The target is a bacterial protease.

Target sequence: MSNPREALFIVSDLGVERDELLVPTERLAAAGIGVTVASPSGGKIQTYLNDTDRDVVERADAALDNLTLADFDVLVIPGGTLNVDQLRCNRHAVEAVKAFVAASKPIASMCHGPWVLVEANVLPGKTLTSYHTVRTDLINAGGDWIDEPVVVSSTNGWTLITSRQPTDLDAFTAAIIDHLGH

Starting minibinder: DDDDSPEGKLEDALLEFLRRTFNPELAKDPEVAALIAELREKWAEDPDFRSAVRRLLAALRKARKERRARQ

Every structure and outcome here is a computed prediction, and none rests on a binding measurement.

Problem: What does the binder edit A58F do?

Solution: The modelled interface improves, and this mutant becomes the template for further edits. In binder helix 4, Ala58 only grazes target Thr36, whereas Phe58 rests against target Asp71 and Phe72, probably covering surface that a methyl group cannot reach. Binder Lys62 also gains a salt bridge to target Asp71.

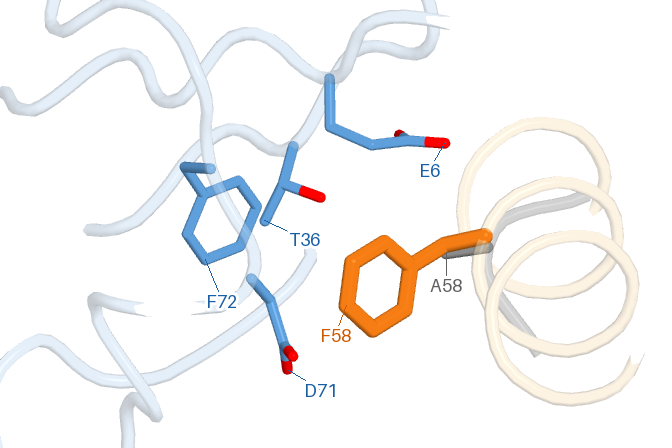
A58F, with the old side chain gray, the new one orange, and target Glu6, Thr36, Asp71 and Phe72 blue. Throughout, dashed lines are the polar contacts of just the one model drawn; only those that persist from model to model count as bonds in the text.

Problem: How does R55K, also in helix 4, compare?

Solution: It scores level with the template and is not kept. Lysine retains the positive charge and lies against target Asp61 as arginine does. Binder Leu15 gains contact with target Gly32, while binder Ser51 loses its hydrogen bond to the backbone of target Ala60.

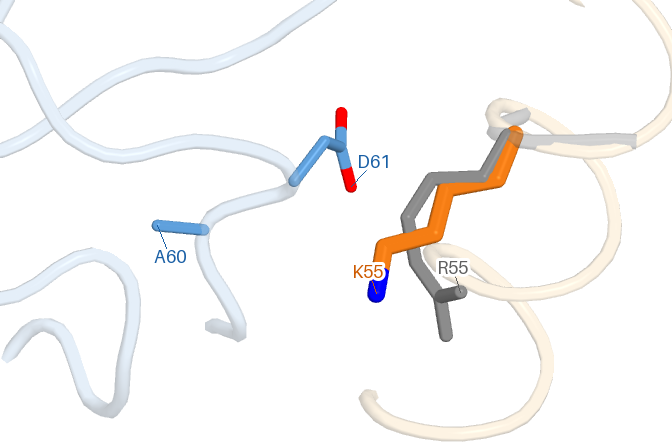
R55K beside target Ala60 and Asp61.

Problem: What follows from R54M+F58M?

Solution: Predicted affinity decreases sharply, and the mutant cannot be placed reliably. In the template, Arg54 forms salt bridges with target Glu58 and Asp61, touches target Val35 and hydrogen-bonds to the backbone of target Arg59. Methionine supplies neither that polar network nor the ring of binder Phe58, so either edit could be responsible.

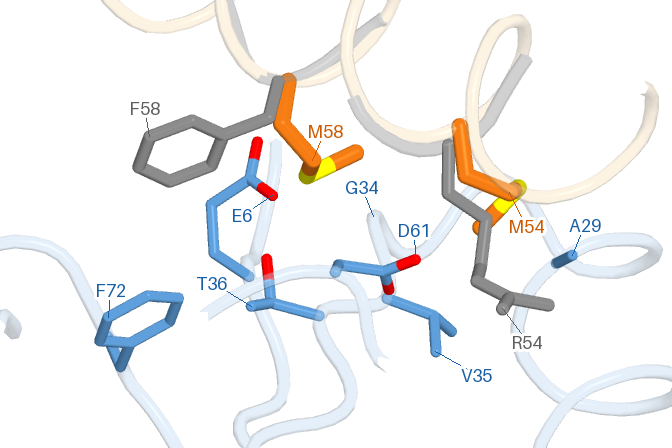
R54M+F58M laid onto the template's pose, near target Val35, Asp61 and Phe72.

Problem: How does R50G+K65I fare?

Solution: It brings a large predicted loss, with no dependable pose. Glycine removes the salt bridge from binder Arg50 to target Glu58 and may loosen helix 4. Isoleucine replaces a lysine that only skims target Pro4, Glu6 and Asp71. This mutant does not separate the two effects.

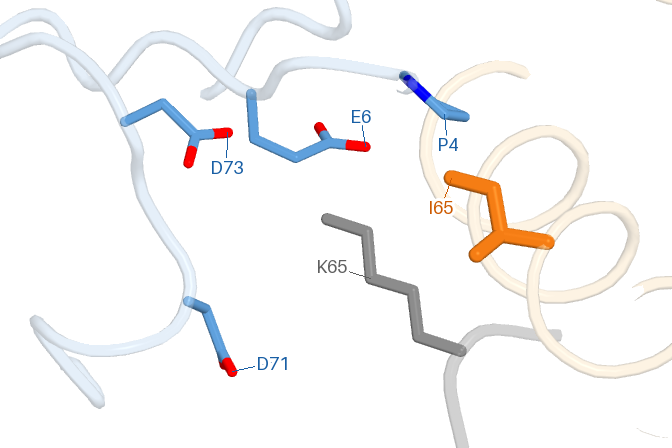
K65I superimposed on the template's pose, with target Pro4, Glu6 and Asp71.

Problem: What happens with P47Y+F58M?

Solution: The mutant scores far below the template, and its placement is uncertain. Binder Pro47 normally nestles against target Val57, Glu58 and Arg59. Tyrosine may be too bulky there, or losing the Phe58 ring beside target Phe72 may be the main cost.

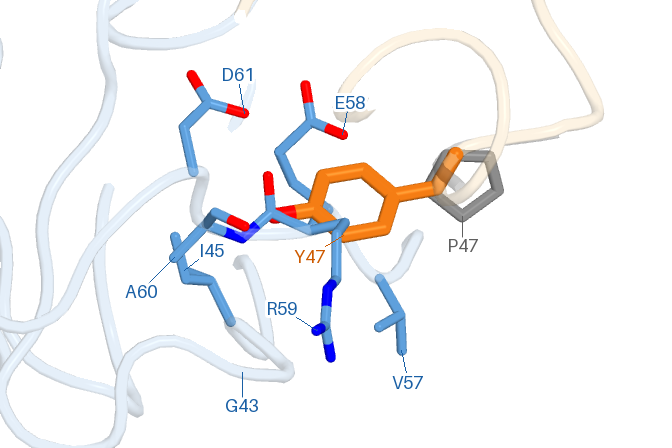
P47Y laid onto the template's pose, among target Val57, Glu58 and Arg59.

Problem: What is the effect of R55K+K65R?

Solution: Predicted affinity is essentially unchanged, and the template stays. Binder Arg65 turns glancing contacts into salt bridges with target Glu6 and Asp71. Binder Lys55 still meets target Asp61 but approaches the like charge of target Arg59. These effects may offset each other, or the bridges may add little in competition with water.

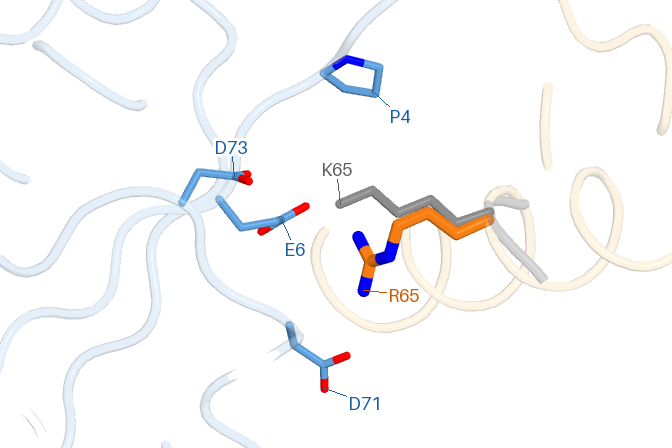
K65R with target Pro4, Glu6, Asp71 and Asp73.

Problem: Where does R54H+F58N stand?

Solution: The modelled interaction gets much weaker, and no clear pose emerges. Histidine is shorter than arginine and mostly neutral, so it is unlikely to bridge target Glu58 and Asp61. Small, polar asparagine is also a doubtful substitute for a ring lying against target Phe72.

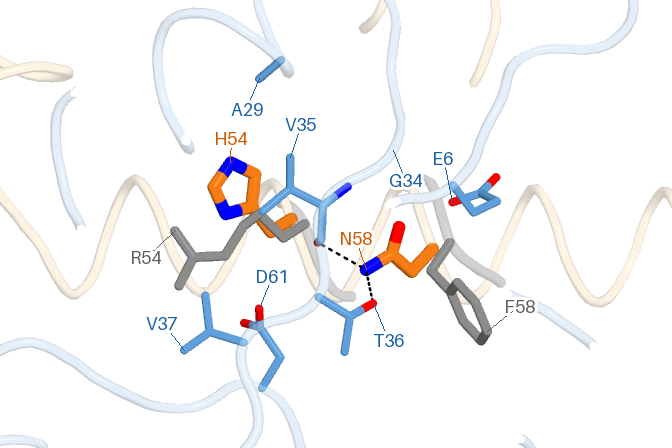
R54H+F58N near target Val35, Thr36 and Asp61.

Problem: What comes of D48Q+R50K in helix 4?

Solution: The mutant scores about the same as the template, which is retained. Binder Gln48 leans on target Arg59, which Asp48 hardly reaches, and Lys50 preserves the salt bridge to target Glu58. Binder Pro47 loses contact with target Val57 and Arg59, and binder Arg54 loses its bridge to Glu58, with no evident net cost.

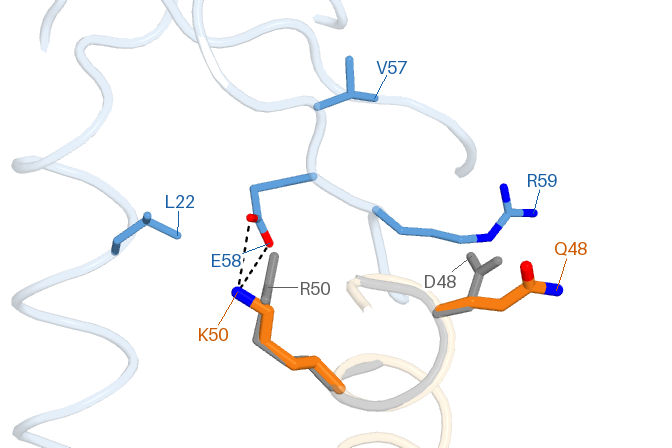
D48Q+R50K beside target Val57, Glu58 and Arg59.

Problem: What does R54W+K62L do?

Solution: There is a large predicted loss, and the binder has no convincing placement. Both edits remove positive charges paired with target acids: Arg54 with Glu58 and Asp61, and Lys62 with Asp71. Hydrophobic bulk apparently cannot make up for the combined removal.

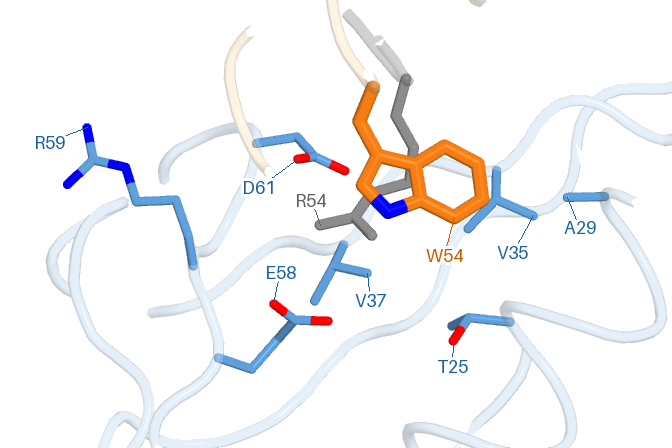
R54W overlaid on the template's pose, with target Val35, Glu58 and Asp61.

Problem: How does R50K+R55T compare?

Solution: The modelled interaction holds steady, and neither edit is kept. Binder Lys50 again pairs with target Glu58, while binder Arg54 again loses that partner. The shorter Thr55 only brushes target Asp61, suggesting that the closer contact made by Arg55 matters little.

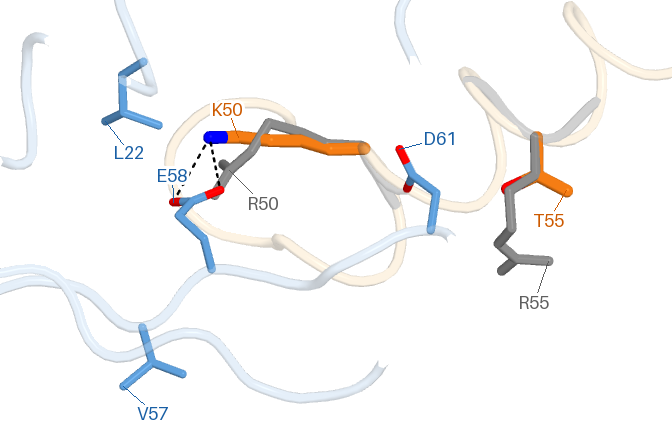
R50K+R55T with target Val57, Glu58 and Asp61.

Problem: What results from S51I+R54N?

Solution: Predicted affinity decreases greatly, with no trustworthy pose. In the template, Ser51 touches target Arg59 and hydrogen-bonds to target Asp61 and the Ala60 backbone. Isoleucine lacks the hydroxyl for this, and asparagine lacks the reach and charge of Arg54, so both edits may disrupt the same polar patch.

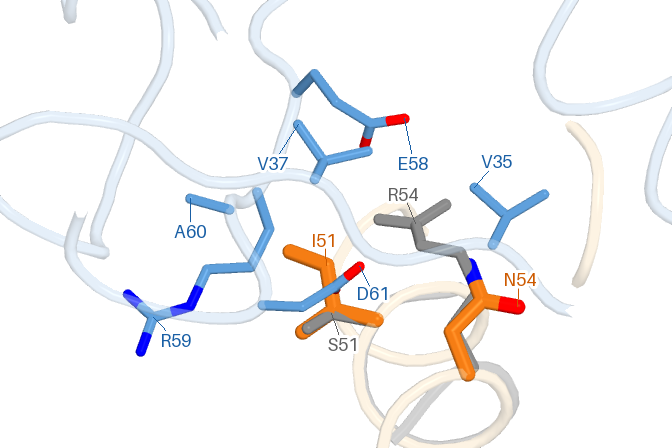
S51I+R54N laid onto the template's pose, by target Glu58, Arg59, Ala60 and Asp61.

Problem: What about R55H+K65Q?

Solution: The modelled interface deteriorates. Binder His55 stays against target Asp61 and adds a hydrogen bond to its backbone, but binder Ser51 loses its bond to target Ala60. Gln65 makes no lasting contact. Removing two positive charges near target acids may explain the decline, though neither edit is tested alone.

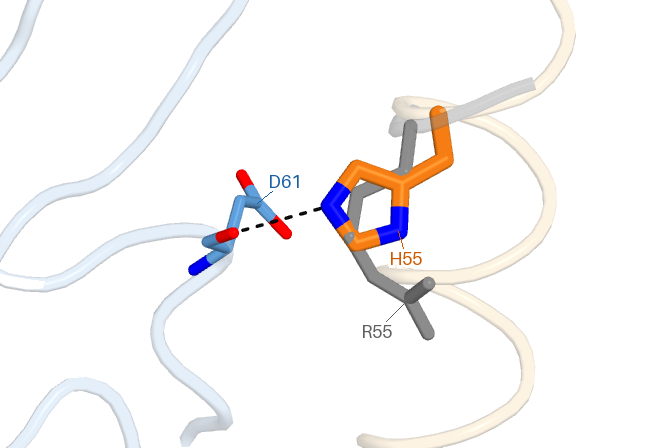
R55H next to target Asp61.

Problem: What does R50A do on its own?

Solution: It scores far below the template and leaves the pose unresolved. Alanine cannot form the salt bridge from binder position 50 to target Glu58. Since the lysine mutants hold level and the glycine mutant also drops steeply, a long, positive side chain appears important here.

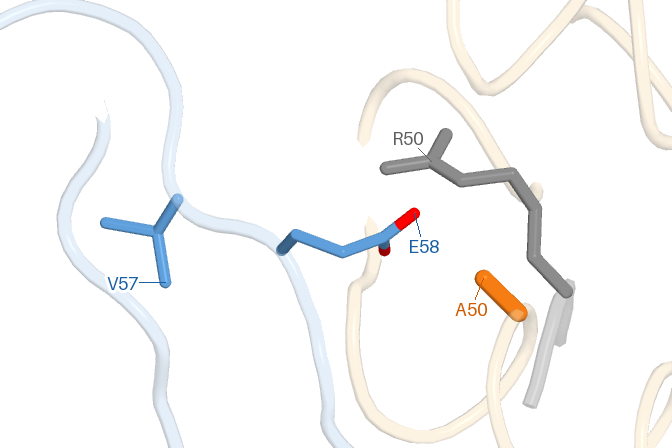
R50A superimposed on the template's pose, with target Val57 and Glu58.

Problem: How does F22M+R55K fare?

Solution: The modelled interaction gets stronger, and both edits enter the template. In a binder loop, Met22 lies against target Glu26 and Ala30, just as Phe22 does. Lys55 keeps contact with target Asp61, though close to the positive target Arg59. R55K alone is neutral, which points to F22M or the combination, but the contacts offer no clear reason.

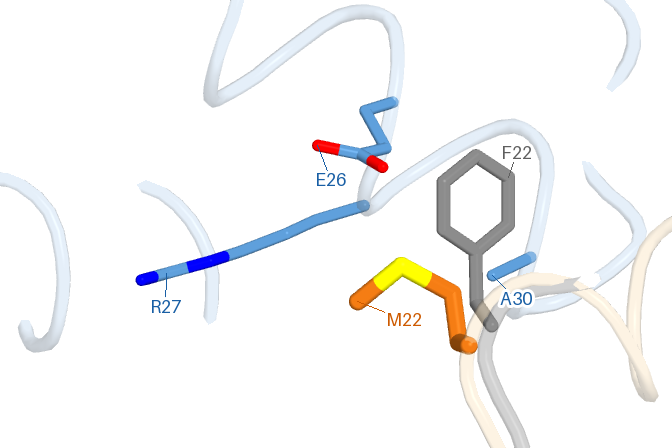
F22M beside target Glu26, Arg27 and Ala30.

Problem: What follows from L57G+F58A?

Solution: The modelled interface deteriorates markedly. Binder Ala58 gives up the packing against target Asp71 and Phe72, and Gly57 loses a faint contact with target Gly34. Binder Arg61 also loses hydrogen bonds to the backbone of target Arg5 and Gly32. This fits the earlier benefit of Phe58, although glycine may also destabilize helix 4.

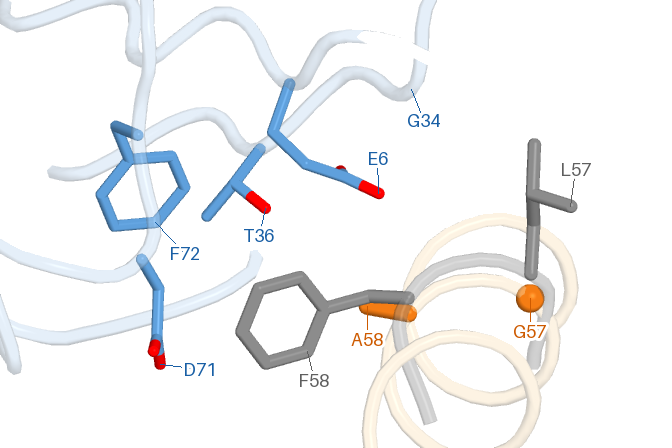
L57G+F58A with target Gly34, Thr36, Asp71 and Phe72.

Problem: What is the effect of D1S+L26N?

Solution: Predicted affinity increases, making this mutant the template. Binder Asp1 grazes target Met1, but Ser1 has no stable contact, and position 26 in helix 2 has none before or after. The effect therefore seems indirect. Binder Trp43 gains a hydrogen bond to target Glu26, and binder Asp2 and Lys62 settle against target Met1 and Asp71, respectively. Binder Lys55 no longer crowds target Arg59, while Met22 leaves target Glu26 and Ala30.

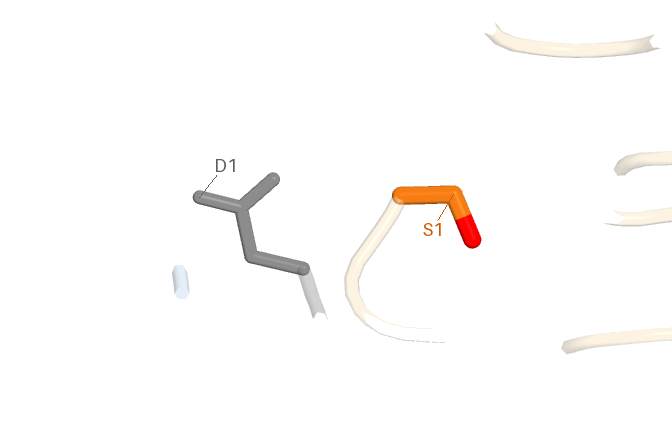
D1S with the old binder laid onto the new pose and no target residue near enough to draw.

Problem: What happens with E11K in helix 1?

Solution: The modelled interaction gets much weaker, although neither side chain steadily touches the target. Binder Leu18 loses contact with target Ala29, and binder Trp43 and Arg61 lose hydrogen bonds to target Glu26 and Gly32, respectively. The charge reversal may shift the binder's helices, but the contacts do not establish a cause.

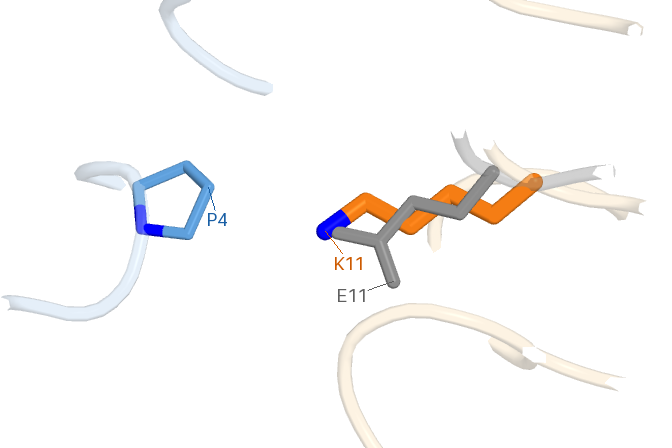
E11K with target Pro4.

The best design carries D1S+F22M+L26N+R55K+A58F. It scores far above the start and has a confidently predicted interface.

Final sequence: SDDDSPEGKLEDALLEFLRRTMNPENAKDPEVAALIAELREKWAEDPDFRSAVRKLLFALRKARKERRARQ

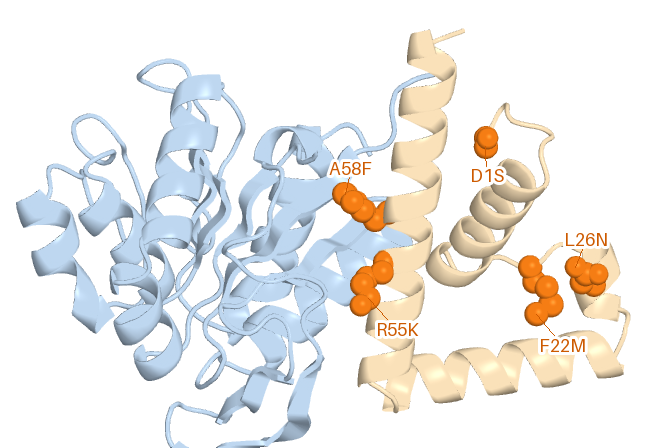
The whole final complex, with the target pale blue, the binder pale orange and side chains that differ from the start as orange spheres.

The predictions favor a binder whose helix 4 presents positive side chains to the target's acids. Position 50 needs arginine or lysine for target Glu58, and position 58 does best with phenylalanine against target Asp71 and Phe72. Evidence from paired edits also favors keeping Arg54 between target Glu58 and Asp61, the small hydroxyl of Ser51 by target Ala60 and Asp61, compact Pro47 against target Val57, and Lys62 by target Asp71. Binder Arg61 bridges to target Glu6, and binder Arg20 and Trp43 engage target Glu26, though no edit tests these three.

Binder position 55 is more permissive, and extra salt bridges from position 65 bring no evident predicted gain. The models argue against removing the charge at binder position 50 or reversing it at Glu11. Less directly, they also disfavor neutral residues at 54, loss of the ring at 58 and glycine within helix 4.